Reshaping a minibinder for a bacterial DNA-binding protein

The target is a DNA-binding protein from Alphaproteobacteria, or possibly one domain of it.

Target sequence: MQDWRAIVGKNIRRIRQQRRMTQEKLAFESELDLTYIGGIERGRRNPSLLAMARIAEALSVPLVKLLAD

Starting binder, 94 residues: DDDEDEDEFSFEKFLIVFSALTSIVRAARNGEDWKEGVDEILEKAEKLDNRGLRRFLIRKLRRLKGKKDPDEVIEFFENLSIDDFVRELKAALQ

The two are predicted to dock like this:
Amino acid sequence: MQDWRAIVGKNIRRIRQQRRMTQEKLAFESELDLTYIGGIERGRRNPSLLAMARIAEALSVPLVKLLAD
Amino acid sequence: DDDEDEDEFSFEKFLIVFSALTSIVRAARNGEDWKEGVDEILEKAEKLDNRGLRRFLIRKLRRLKGKKDPDEVIEFFENLSIDDFVRELKAALQ
């Protein structure tokens, strides 16, 4: 059983932390709300494909990195 | 390449479709020729061995090709969530 919200959120948090980025910086670089970013990382939001593309760009990773289990 | 079951949802099938579609939104956001990108991906999609995956991706690409401007493309991806995408892909593979 896969929970894609949890998978995506965990990967975003991991990669963001590897980049030494705060959630605030990620929100700024992706042009998304800070609360939305936090909710996505905790697996509590259902992000759109557009939101995921913006986050991947802000983290300088291919989108597939957000989806890898 | 059909890993073990053509009709079964898999991470690989998810990534193929998801990556293809998001490359189009990137082009639209950057003011690039996203319609040419759609045509290039359509050509590759028709070569997919898995019928359900091929049909699903082609259906999404045709809807995008019918859009008139980049804002409509961006709105399409704003309205397509990960939960909805997974549900639709699973249905197409059954």

The target's site is mostly helical and hydrophobic, including W4, L49, L50, M52, L63, V64 and L67, with a loop at N46 to S48 and charges at R5, R54 and E57. The binder meets it mainly with helices 1, 4 and 5.

All structures here are modelled, and every effect on binding is a prediction, not a measurement. Each step makes substitutions in the running best, initially the starting binder.

Step 1. Does D83→E make the binder attach better? Prediction: No, it attaches less well. In helix 5, the binder's D83 forms a salt bridge with target R5 and a backbone hydrogen bond to target N46. The variant cannot be placed reliably. Glutamate keeps the charge but reaches farther, which may spoil the fit.

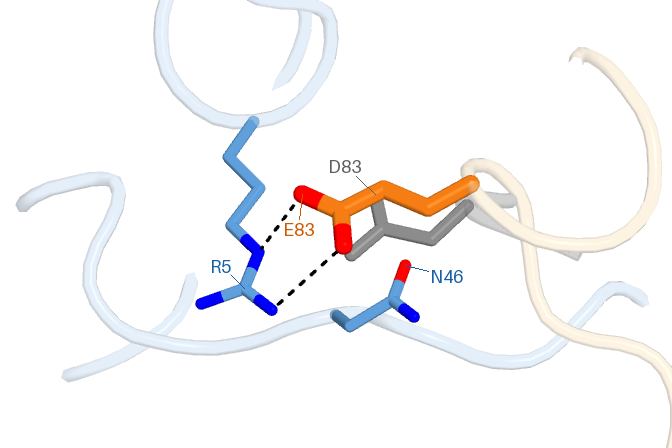
D83→E beside target R5 and N46, with the old side chain gray, the new one orange and target residues blue. Each close-up shows one of several predicted models, with close polar atoms joined by dashes; only those that persist from model to model count as bonds in the text.

Step 2. Could F14→V boost binding? Prediction: Yes, it likely does. The helix 1 phenylalanine rests against target W4 and L67, while valine reaches only W4. Losing a contact does not explain a gain, though a smaller side chain might ease crowding. V14 joins the running best.

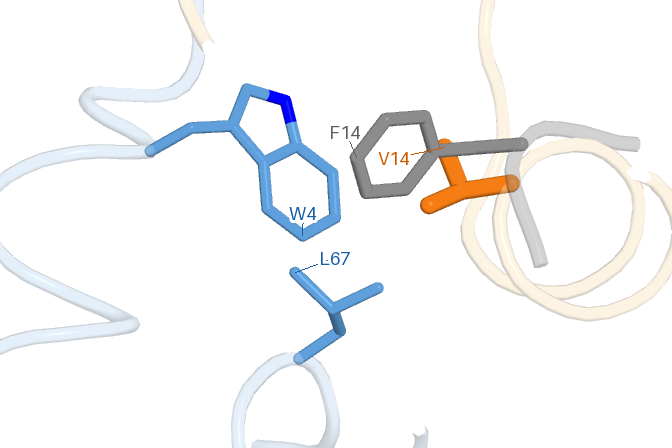
F14→V with target W4 and L67.

Step 3. Which binds more tightly, the E78→Y variant or the running best? Prediction: The running best, by a wide margin. The binder's E78, in helix 4, lies against target L50. A ring might seem a good partner for leucine, but the model finds no dependable arrangement. Tyrosine may be too bulky here.

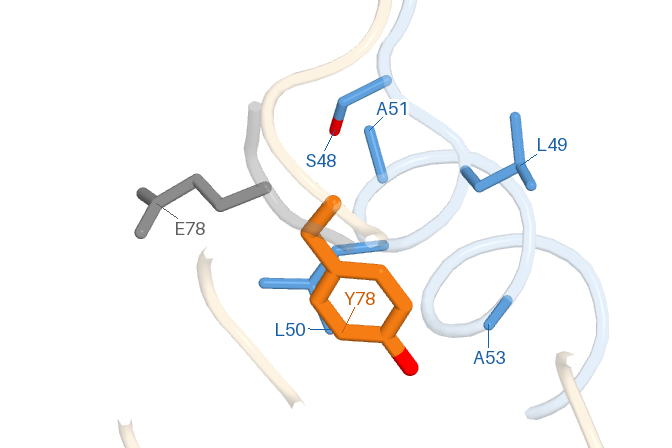
E78→Y, laid onto the earlier pose, near target S48, L49 and L50.

Step 4. Does the binder attach better with F11→Y and T22→R together? Prediction: No, far less well. Both sit in helix 1, where F11 touches target W4, L67 and A68, and T22 touches target L63. The variant's placement is uncertain. Each substitution adds a polar group beside hydrophobic surface, and either could be responsible.

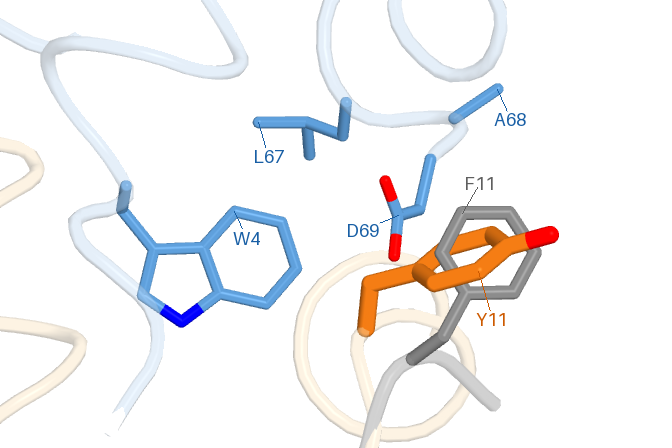
F11→Y with target W4, L67 and A68.

Step 5. Could F11→L with I82→Q strengthen binding? Prediction: No, it likely weakens it greatly. The binder's I82, in helix 5, nestles among target W4, P47 and M52, with backbone hydrogen bonds to N46 and P47. No trustworthy complex emerges. A polar amide in that greasy recess is a plausible cause, but the ring at binder position 11 is removed too.

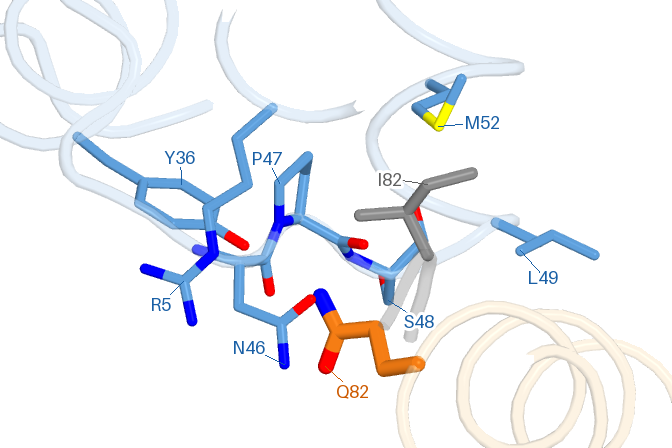
I82→Q, laid onto the earlier pose, near target N46, P47 and M52.

Step 6. Between the I82→L variant and the running best, which holds tighter? Prediction: The variant, by a lot. Leucine keeps isoleucine's contacts and backbone hydrogen bonds, and also reaches target R5 and V8. It is the same size but branches farther from the backbone, which seems to fill the recess better. L82 is carried forward.

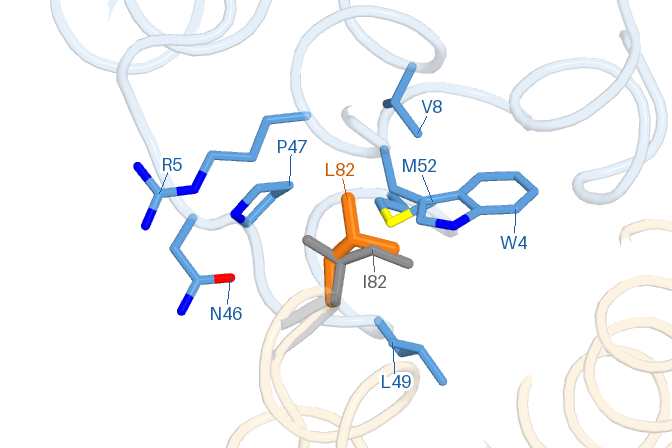
I82→L among target W4, R5, V8, P47 and M52.

Step 7. Does T22→E improve attachment? Prediction: No, it is about as before. Threonine touches only target L63, whereas glutamate also meets P62 and hydrogen-bonds to the L63 backbone. Meanwhile, target V64 trades contact with binder F18 for binder L15. These changes bring no clear benefit, so T22 stays.

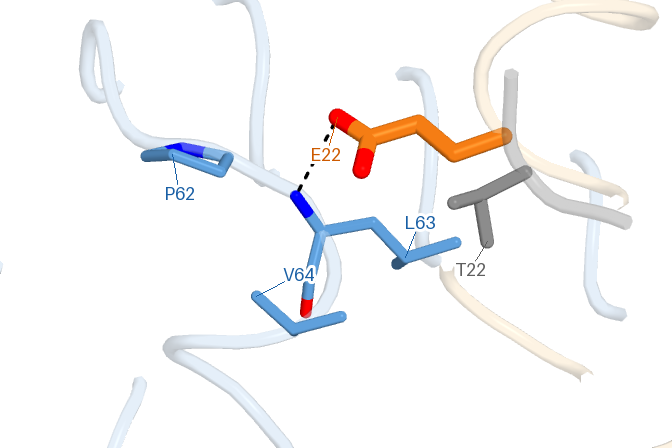
T22→E with target P62, L63 and V64.

Step 8. Could F11→L with V86→M boost binding? Prediction: Yes, it likely does. The binder's L11 keeps target W4 but gives up L67 and A68. In helix 5, methionine leans on W4 as valine did, and binder D83 gains a hydrogen bond to target N46. Neither substitution can claim the credit alone, and both are kept. Since L11 is tolerated here, I82→Q looks the likelier culprit in step 5.

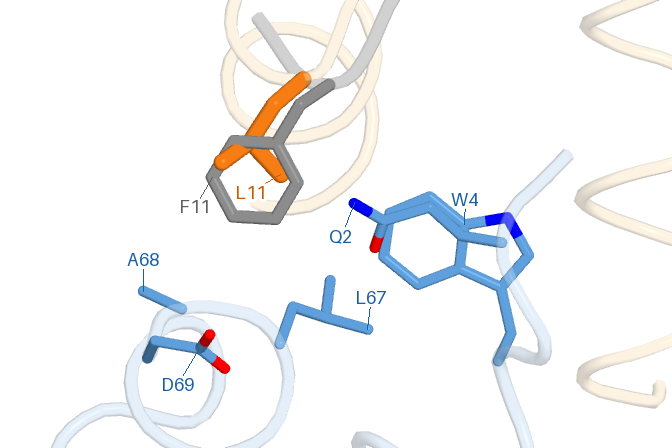
F11→L with target W4, L67 and A68.

Step 9. Which binds more tightly, a variant with F18→Q and E78→P or the running best? Prediction: The running best, by far. In helix 1, the binder's F18 spans target L49, M52, L63, V64 and L67, while its E78 lies on target L50. The variant has no reliable docking position. Glutamine would put a polar group in a hydrophobic patch, and proline could distort helix 4; their effects cannot be separated.

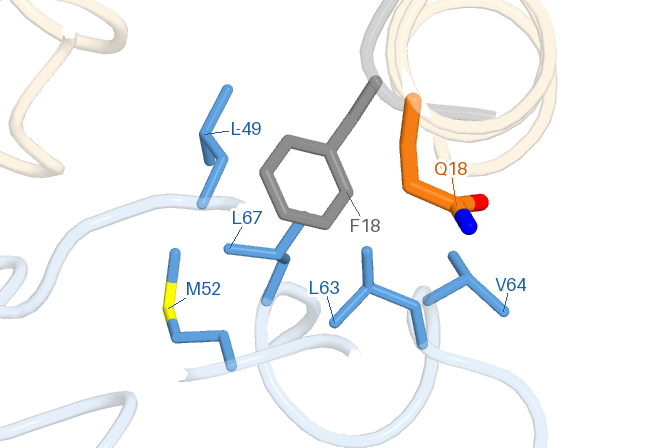
F18→Q facing target L49, M52, L63, V64 and L67.

Step 10. Does the binder attach better after S19→W? Prediction: No, about the same. The helix 1 serine only grazes target V64, and tryptophan does no more, so the extra bulk seems to find nothing to fill. Binder R29 stops resting on target R54, and binder D83 loses its recently gained hydrogen bond. S19 stays.

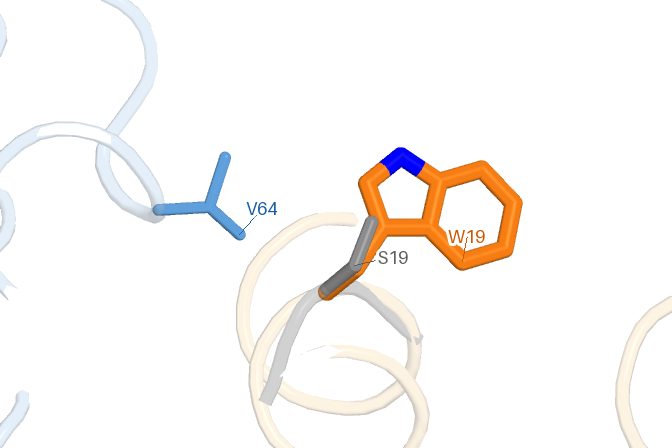
S19→W near target V64.

Step 11. Could M86→E strengthen binding? Prediction: No, it likely reduces it sharply. Glutamate swaps methionine's packing against target W4 for a hydrogen bond, and the binder shifts. Its L21, T22 and V25 pick up target L49, A53 and L50, respectively, but its F9 and V14 lose W4 and its F18 loses M52. A hydrogen bond appears a poor exchange for hydrophobic cover on this tryptophan.

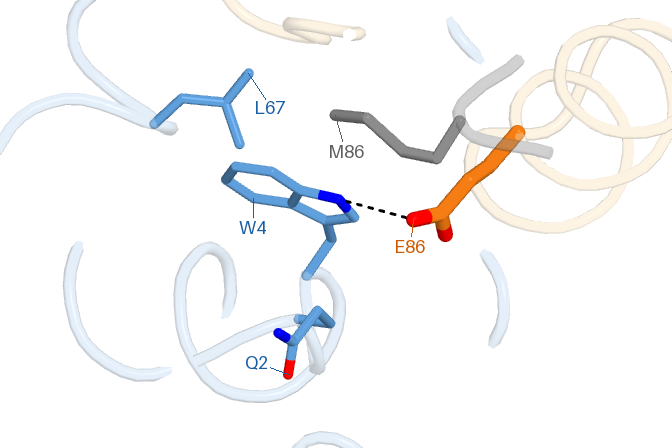
M86→E with target W4 and L67.

Step 12. Which holds tighter, the running best or that design with T22→E, now alongside L11 and M86? Prediction: The T22→E variant. As in step 7, glutamate adds target P62 and a hydrogen bond to the L63 backbone, while binder F18 loses target V64. The contacts do not show why the outcome differs, but a substitution's value may depend on the rest of the design. E22 is carried forward.

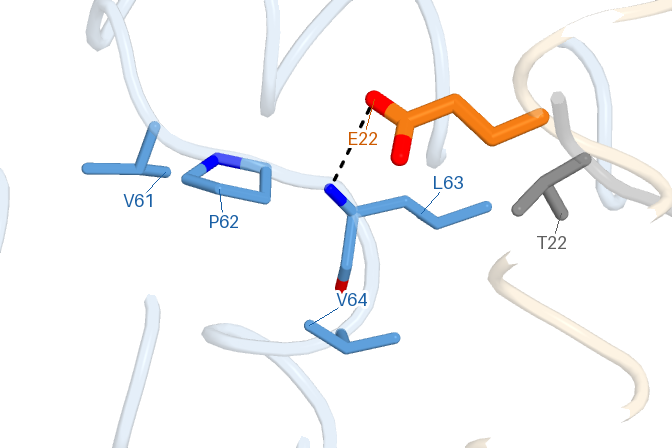
T22→E beside target P62, L63 and V64.

Step 13. Does K90→E improve attachment? Prediction: No, it is much as before. The helix 5 lysine has no lasting contact with the target. Glutamate touches target M1 and hydrogen-bonds to W4, but contacts at a probably flexible chain end may be worth little. K90 stays.

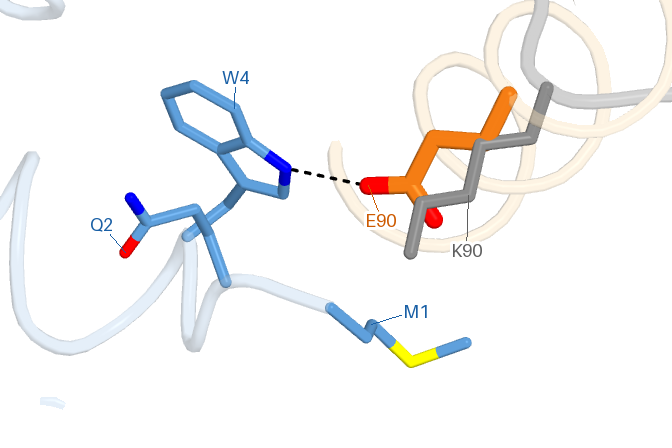
K90→E with target M1, Q2 and W4.

Step 14. Could N30→R boost binding? Prediction: No, binding likely stays level. Arginine could in principle pair with target E57, but neither side chain at this helix 1 position engages the target consistently. N30 stays.

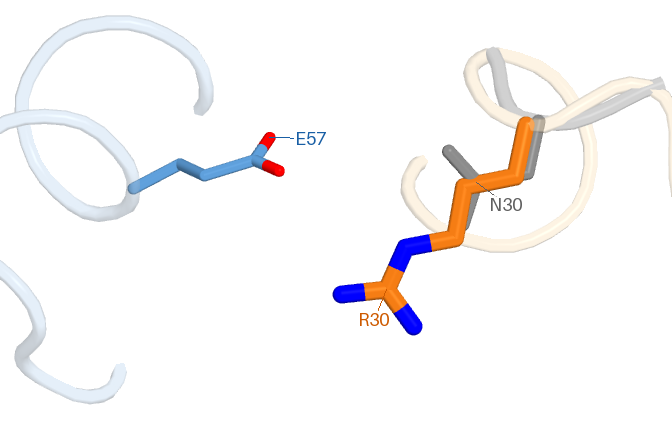
N30→R with target E57.

Step 15. Which binds more tightly, the V25→I variant or the running best? Prediction: Neither; they look equivalent. The helix 1 valine just brushes target L50 and A53, while the larger isoleucine settles against A53. Binder R29 gains target L50, but binder L15 loses target L67, so the changes may cancel. V25 stays.

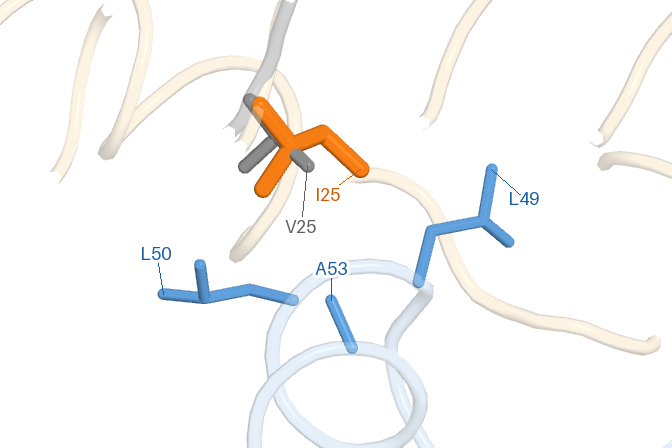
V25→I near target L49, L50 and A53.

Step 16. Does the binder attach better after L82→I? Prediction: No, less well. Restoring isoleucine gives up target R5 and V8, along with the backbone hydrogen bond to N46. This mirrors step 6 and supports the idea that side-chain shape matters in this recess. L82 stays.

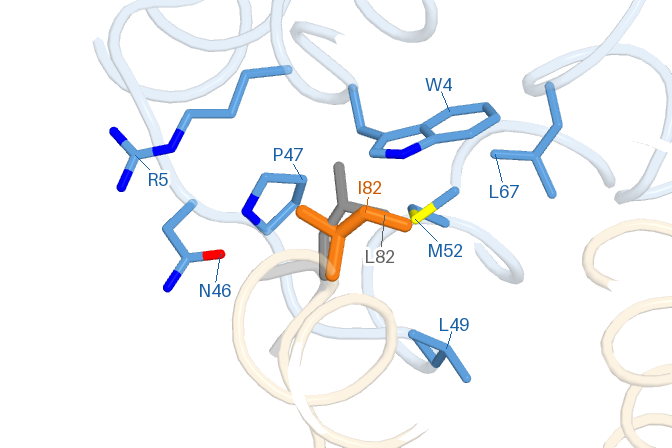
L82→I among target W4, R5, N46, P47 and M52.

Step 17. Could E22→F strengthen binding? Prediction: No, it likely stays level. Phenylalanine keeps target L63 and adds A53, but loses P62 and the hydrogen bond. Binder R29 and L82 also slip off target R54 and R5, respectively. Added hydrophobic contact may offset these losses, suggesting the hydrogen bond is replaceable. E22 stays.

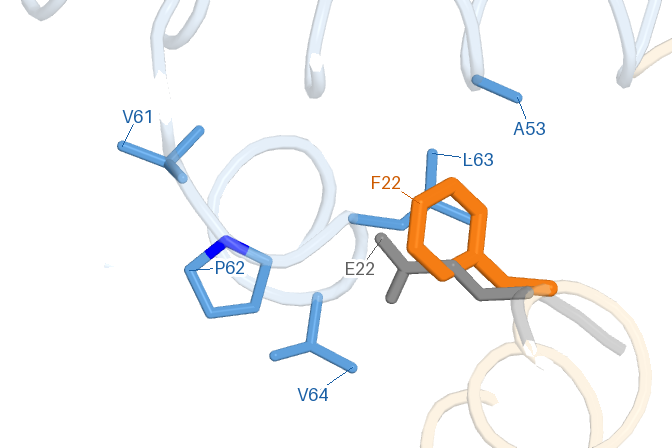
E22→F with target A53, P62 and L63.

The best design overall comes from step 12 and carries F11→L, F14→V, T22→E, I82→L and V86→M. It is predicted to bind far better than the starting binder, with a confidently modelled interface.

Final sequence: DDDEDEDEFSLEKVLIVFSALESIVRAARNGEDWKEGVDEILEKAEKLDNRGLRRFLIRKLRRLKGKKDPDEVIEFFENLSLDDFMRELKAALQ

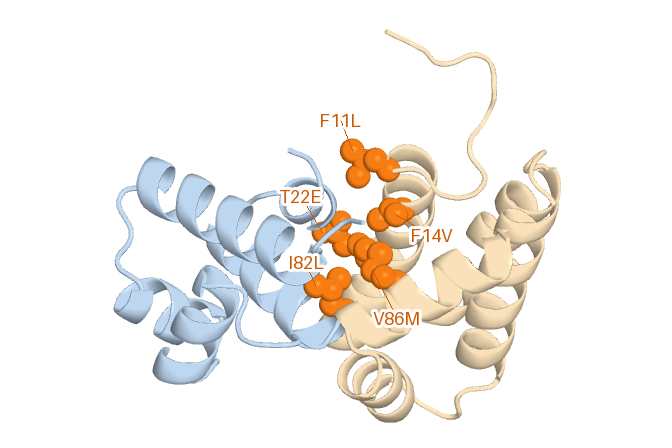
The final complex, with the target pale blue, the binder pale orange and side chains that differ from the start as orange spheres.

For this target, the predictions favor hydrophobic cover around its W4, supplied by the binder's F9, L11, V14, L82 and M86. Bigger is not always better: valine beats phenylalanine at binder position 14. The strongest single gain is leucine at position 82, which reaches target V8 while its backbone bonds to the target loop. Binder L15 and F18 cover the patch around target L63 and L67, and I74, F77, L80 and F85 cover target L49 and L50, though none of these is tested alone.

Among the binder's polar positions, the predictions prefer the short aspartate at 83, facing target R5 and N46, and glutamate over tyrosine at 78, where it hydrogen-bonds to target S48 in the final model. Position 22 does about equally well with glutamate or phenylalanine, and the substitutions tried at 19, 25, 30 and 90 offer little. The models argue against glutamate at 86 and, less directly because they come in pairs, against glutamine at 18 or 82, proline at 78, and tyrosine at 11 combined with arginine at 22.